User: A lysine sits on a loop of TDRD12, a putative ATP-dependent RNA helicase from Bombyx mori, with the light chain of an antibody Fv gathered around it. I want to understand what the surrounding site asks of a binder.

The target sequence is: LSKPKICWSQNKNTVKLKILIAGIEDYKLKIEDRAVAFSANHCDVEYGFKLELYGVVDVNKSRHSNKGQYVLVTMTKLMCRNWLALT

The starting Fv is: VH: QVQLVQSGAEVKKPGASVKVSCKAFGYTFTGHWMHWVRQAPGQGLEWVGTINPNEGHTKYAQKFQGRVTMTRDTSISTAYMELSRLRSDDTAVYYCARWEDDWDFGAFDVWGQGTMVTVSS VL: DIQMTQSPSSVSASVGDRVTIACRASQDIYSYLNWYQQRPGKAPQLLIYASSSLQSGVPSRFSGSGSGTDFTLTINSLQPEDFATYYCQQYDFFPYTFGGGTKLEIK

This is the structural model for those sequences.
Amino acid sequence: LSKPKICWSQNKNTVKLKILIAGIEDYKLKIEDRAVAFSANHCDVEYGFKLELYGVVDVNKSRHSNKGQYVLVTMTKLMCRNWLALT
Amino acid sequence: QVQLVQSGAEVKKPGASVKVSCKAFGYTFTGHWMHWVRQAPGQGLEWVGTINPNEGHTKYAQKFQGRVTMTRDTSISTAYMELSRLRSDDTAVYYCARWEDDWDFGAFDVWGQGTMVTVSS
Amino acid sequence: DIQMTQSPSSVSASVGDRVTIACRASQDIYSYLNWYQQRPGKAPQLLIYASSSLQSGVPSRFSGSGSGTDFTLTINSLQPEDFATYYCQQYDFFPYTFGGGTKLEIK
């Protein structure tokens, strides 16, 4: 599996992840309490990863969407604190 | 100063093709997706499609699939939209627009002046 | 695709009035909504992004509000240069889609 490029950002309440695959039609994304998993087929390449997150997120208040240029994952932190790293 | 400058107005007959250019100034052309939006006289805005100028990847609205081709020439910072098999209802002003994206924020922050394409017999 | 419905389609108002324009999304788009102003014969210009944030250079009489499916653009103390058509646009999910527009006419 190819791992796509990933950028991330945070504030005290949220962690945002950009999965840098442009023009994707379909993908699978699973957000768990302390993990996020991604898979997709795009341009005959299979992409996938699973990240073990630094902190715990509220799955019910987390979401993802296809922004066209990337997939944006928005995760609500369970504890409102800055993380030292994504993982 | 960020600016998008489009080619001039076109008059075409039904069945012909048109190619509109959009030249970018004042920013890194390959750093932003370029979109095309059209507006028929007296009507609202209609999204046509987009191109990633860095890689050339495109996505088109379903109604234009098979009739529109978007390309770019990075050496002159210019995007192109070509629409084929023109019909009278393709008469519209065609805009290019830069998509600015910064995490939670995204928008068409810079628009070209528009190119009127008139399709008439 | 996400449908965007604007209301009213047109409105007439006087200089100094307060005008409110509504935009409704066919599904939750959170705060991923922009407003554009298009003066007659001109290209659209970005007015509000992220539902409520003013673009640089936009007068403070413009404000946006809302989240989820229901959004509003408000113009306080209407000025003659505000005669234009206003469009909402969602960017939560590709393809991006526009509302049908609201034409603001000055009495």

Model: That lysine is K67. Antibody residues carry H: or L: for the heavy or light chain, target residues have no prefix, and numbering is sequential along each chain. All the structures and binding effects here come from computational prediction, not laboratory measurement.

In the starting model, CDR-L3 follows the target from R63 to G68, with L:D92 forming salt bridges to R63 and K67. In CDR-H3, H:W103 lies across the strands bearing C7 to S9 and K16 to K18, while H:D101 and H:D104 pair with K18 and K16, respectively.

User: Relative to the start, is the L:Y30D variant a tighter or a looser binder?

Model: Neither; its predicted affinity is about the same. The CDR-L1 tyrosine rests against R63, and aspartate keeps that contact while adding a salt bridge. Elsewhere, the bridge from H:K59 to E25 and the hydrogen bond from H:D101 to Y70 disappear, so gains and losses may cancel. The start remains the best design so far.

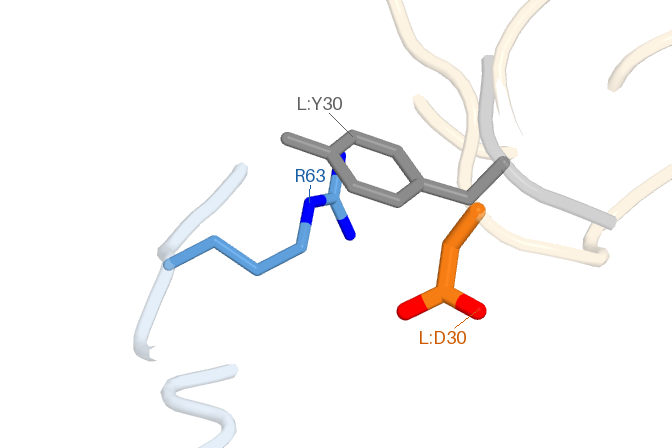
L:Y30D beside target R63, with the old side chain gray, the new one orange and target residues blue. Throughout, dashed lines are the polar contacts of just the one model drawn; the text goes by what most predictions agree on, which may be fewer bonds.

User: How does H:D101F compare with the best design so far in affinity?

Model: It is predicted to fall far short, and is dropped. The aspartate pairs with K18 and both touches and hydrogen-bonds to Y70. With phenylalanine, the antibody has no reliable placement, so new contacts cannot be read. A rigid, nonpolar ring may fit poorly at this partly polar spot.

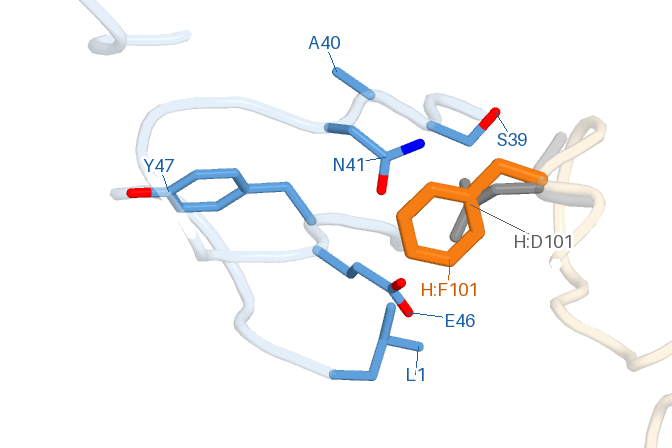
H:D101F, with the old binder overlaid on the new pose and target L1, S39, A40, N41, E46 and Y47 drawn.

User: Does H:D101M improve complementarity at the interface?

Model: No, modelled binding is essentially unchanged. Methionine still leans on Y70 but gives up the hydrogen bond and the K18 salt bridge. This suggests that negative charge is dispensable here if a flexible side chain can lie against the tyrosine. The starting design stays.

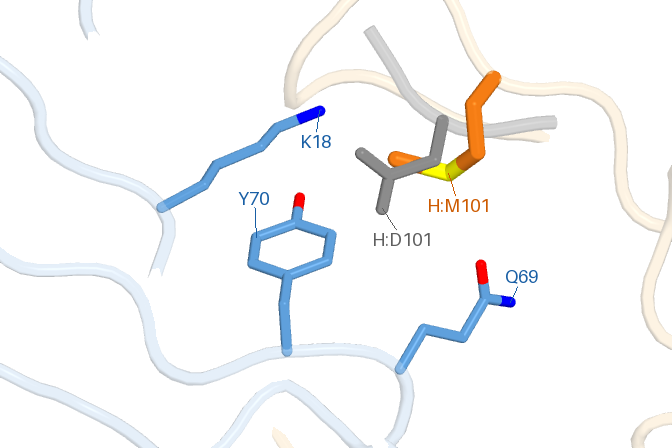
H:D101M with target K18, Q69 and Y70.

User: Does H:D101E weaken or strengthen the association?

Model: It strengthens it slightly in the prediction. Glutamate, a methylene longer, keeps the packing and hydrogen bond with Y70, though not the K18 bridge. H:W103 gains a backbone hydrogen bond to K18 but leaves target L72, and CDR-L3 loses contacts with N66. The extra reach may let CDR-H3 settle a little better. H:D101E is carried forward.

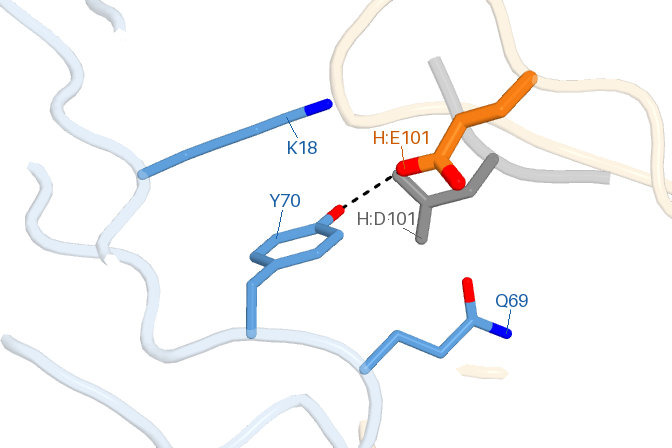
H:D101E with target K18, Q69 and Y70.

User: Determine whether binding rises after H:H35T.

Model: No, computed binding stays about flat. This CDR-H1 histidine only grazes Q69, and the smaller threonine makes no lasting contact with the target. Other contacts shift in both directions, and the position seems to contribute little directly. The mutation is not kept.

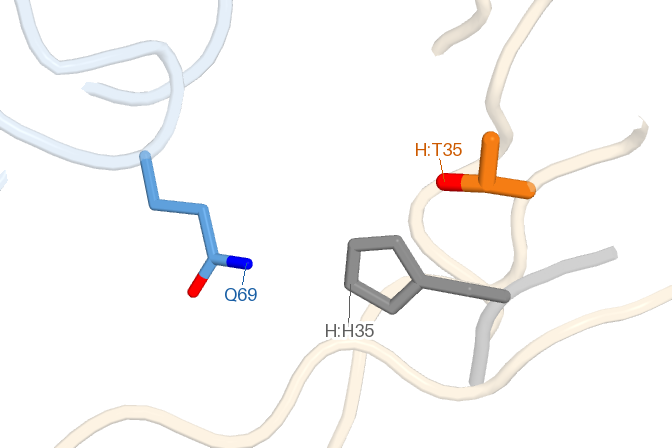
H:H35T with target Q69.

User: Does H:H57Y compromise binding relative to the best design so far?

Model: No, it is a large predicted improvement. The CDR-H2 histidine sits against A22 and G23 and hydrogen-bonds to the G23 backbone. Tyrosine retains only the A22 packing, while H:W33 gains a hydrogen bond to Q69. A larger ring may cover this loop better, but the contacts do not explain so big a gain. H:H57Y joins H:D101E.

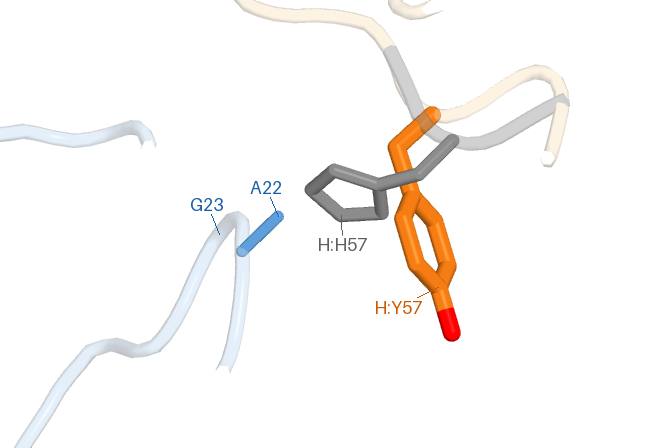
H:H57Y with target A22 and G23.

User: Is the H:E101N/L:D92Q variant a tighter or a looser binder?

Model: Far looser, by prediction, and neither mutation is kept. Beforehand, H:E101 engages Y70 and L:D92 forms a salt bridge with K67; afterward, the model finds no convincing arrangement. Removing negative charge opposite a lysine-rich surface is a plausible cause, but this step cannot separate the two mutations.

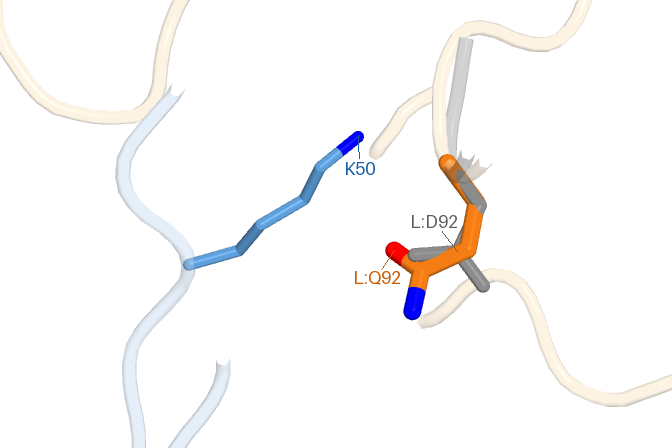
L:D92Q, with the old binder overlaid on the new pose and target K50 drawn.

User: How does H:E101K compare in affinity with the best design so far?

Model: Its expected affinity falls far short. Glutamate's contacts with Y70 give way to a complex too uncertain to interpret. Since neutral methionine is tolerated in an earlier step, the likelier problem is the added positive charge near K18 rather than the missing acid. Glutamate stays.

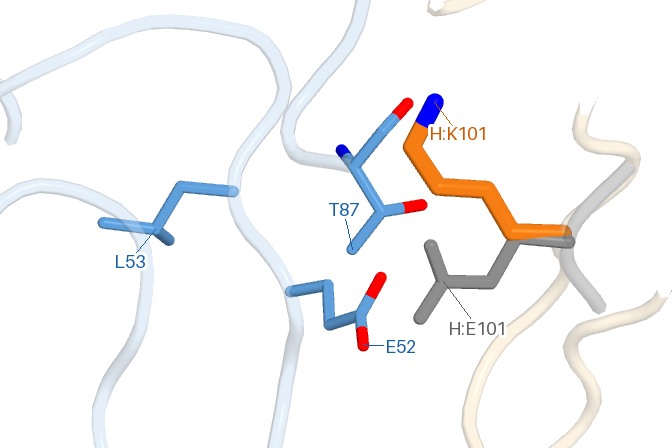
H:E101K, with the old binder overlaid on the new pose and target E52, L53 and T87 drawn.

User: Does H:D104G improve the fit to the target?

Model: No, predicted binding worsens sharply. The aspartate nestles against target K16 and L72 and forms a salt bridge with the lysine. Glycine has no side chain for either job, and no dependable pose emerges. It may also make CDR-H3 too mobile beside H:W103. The aspartate is retained.

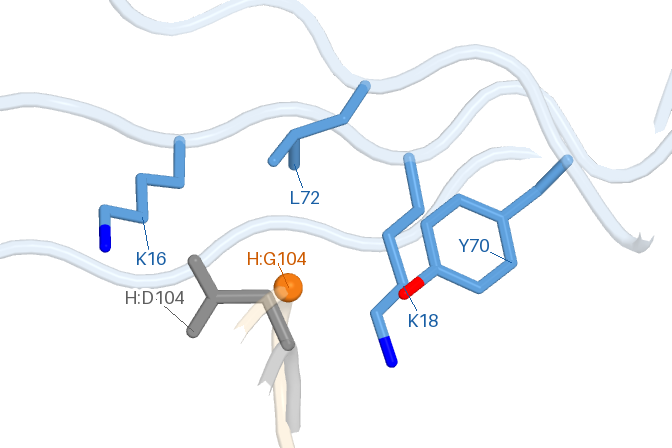
H:D104G with target K16, K18, Y70 and L72.

User: Does H:T50Y/H:E101H weaken or strengthen the association?

Model: It weakens it greatly in the model. In CDR-H2, tyrosine reaches Q69 where threonine has no stable contact, and histidine preserves glutamate's interactions with Y70. H:Y57 gains hydrogen bonds to the target backbone, but H:W33 loses its A22 packing and its bond to Q69, and H:W103 leaves target L17. These mixed changes neither explain the drop clearly nor single out a mutation. Both are set aside.

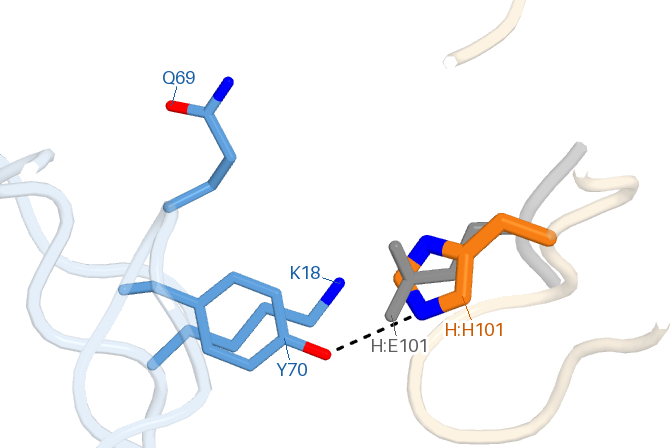
H:E101H with target K18, Q69 and Y70.

User: Determine whether binding rises after H:T50W/L:F93W.

Model: Yes, predicted binding rises by a wide margin. Unlike the threonine, H:W50 reaches G68 and Q69. In CDR-L3, L:F93 by now only brushes N66 and K67, whereas tryptophan lies against S65 and N66. H:K59 also regains its salt bridge with E25, although a few contacts elsewhere lapse.

The broad indole rings plausibly fill space on either side of K67, but neither can be credited alone. Both are carried forward with H:H57Y and H:D101E.

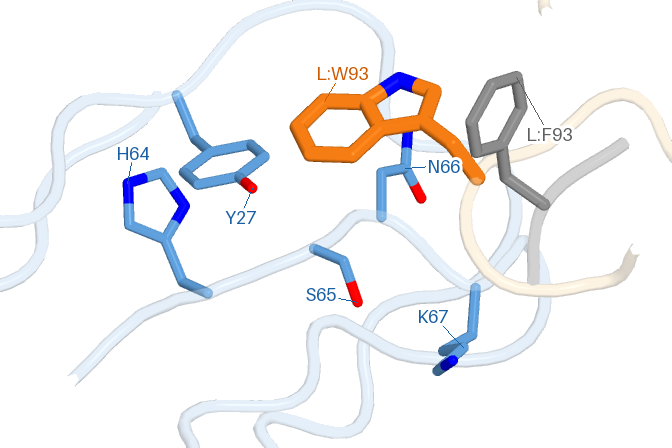
L:F93W with target Y27, H64, S65, N66 and K67.

User: Does H:W103L/H:D104W compromise binding?

Model: Yes, severely, according to the prediction. H:W103 spans C7, W8, S9, K16 and K18, with backbone hydrogen bonds to K18 and Y70; leucine manages only to touch K18. Tryptophan in place of H:D104 loses the salt bridge and merely skims K16. Moving the ring along by a residue apparently replaces neither function, though each mutation's share is unknown. The pair is discarded.

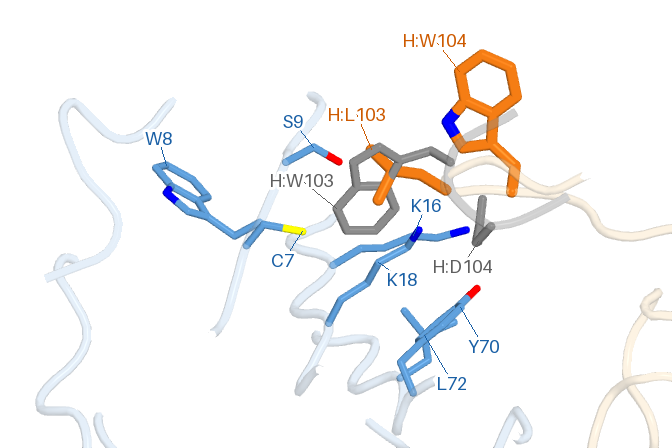
H:W103L/H:D104W with target C7, W8, S9, K16, K18, Y70 and L72.

User: Is H:F105W tighter or looser than the best design so far?

Model: Neither; computed affinity roughly matches. Both rings at this CDR-H3 position make only glancing contact with K16, so the added bulk seems to find no more target surface. Meanwhile, H:E101 trades its Y70 contacts for a salt bridge with K18. Phenylalanine stays.

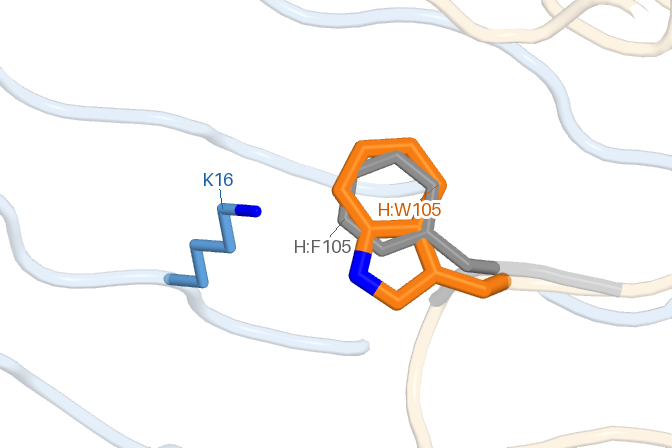
H:F105W with target K16.

User: How does the affinity of L:W93Y compare?

Model: It is predicted to match the best design so far closely. Tyrosine keeps tryptophan's packing on N66 and loses that on S65, while L:D92 recovers a backbone hydrogen bond to K67. Either aromatic ring appears to serve here, and the tryptophan stays.

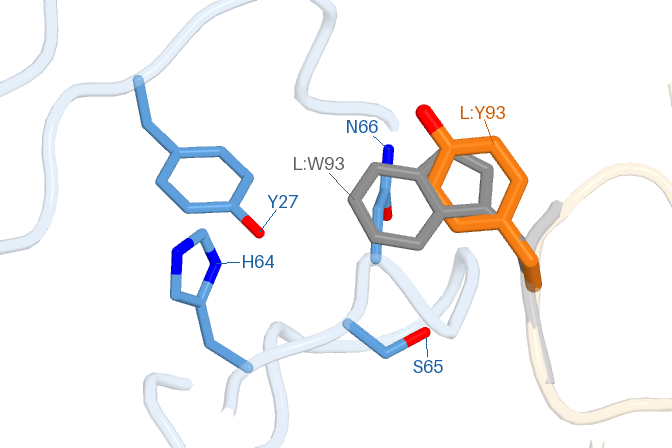
L:W93Y with target Y27, H64, S65 and N66.

User: Which design ranks highest overall?

Model: The one carrying H:T50W/H:H57Y/H:D101E/L:F93W. It is predicted to bind far better than the start, with a confidently modelled interface.

Its sequence is: VH: QVQLVQSGAEVKKPGASVKVSCKAFGYTFTGHWMHWVRQAPGQGLEWVGWINPNEGYTKYAQKFQGRVTMTRDTSISTAYMELSRLRSDDTAVYYCARWEEDWDFGAFDVWGQGTMVTVSS VL: DIQMTQSPSSVSASVGDRVTIACRASQDIYSYLNWYQQRPGKAPQLLIYASSSLQSGVPSRFSGSGSGTDFTLTINSLQPEDFATYYCQQYDWFPYTFGGGTKLEIK

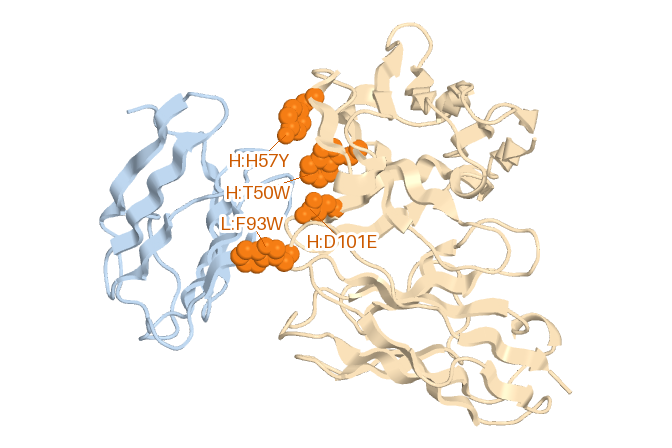
The whole final complex, with the target pale blue, the binder pale orange and the side chains that differ from the start as orange spheres.

User: What does this target want from a binder?

Model: The predictions favor broad aromatic surfaces, with acids facing the target's basic residues. On the strands, that means tryptophan at H:103 and aspartate at H:104 beside K16. Around K67, they favor aspartate at L:92, tryptophan or tyrosine at L:93, and tryptophan at H:50 over G68 and Q69, although the evidence for H:50, H:103 and L:92 comes from paired mutations. Tyrosine at H:57, against A22, brings the clearest predicted gain from a single mutation.

At H:101, a flexible side chain against Y70 suits the models, with glutamate slightly ahead; phenylalanine and lysine are best avoided. The predictions also argue against stripping H:D104 of its side chain, or replacing it together with H:W103. They show little benefit from adding a salt bridge at L:30 or resizing the marginal contacts at H:35 and H:105.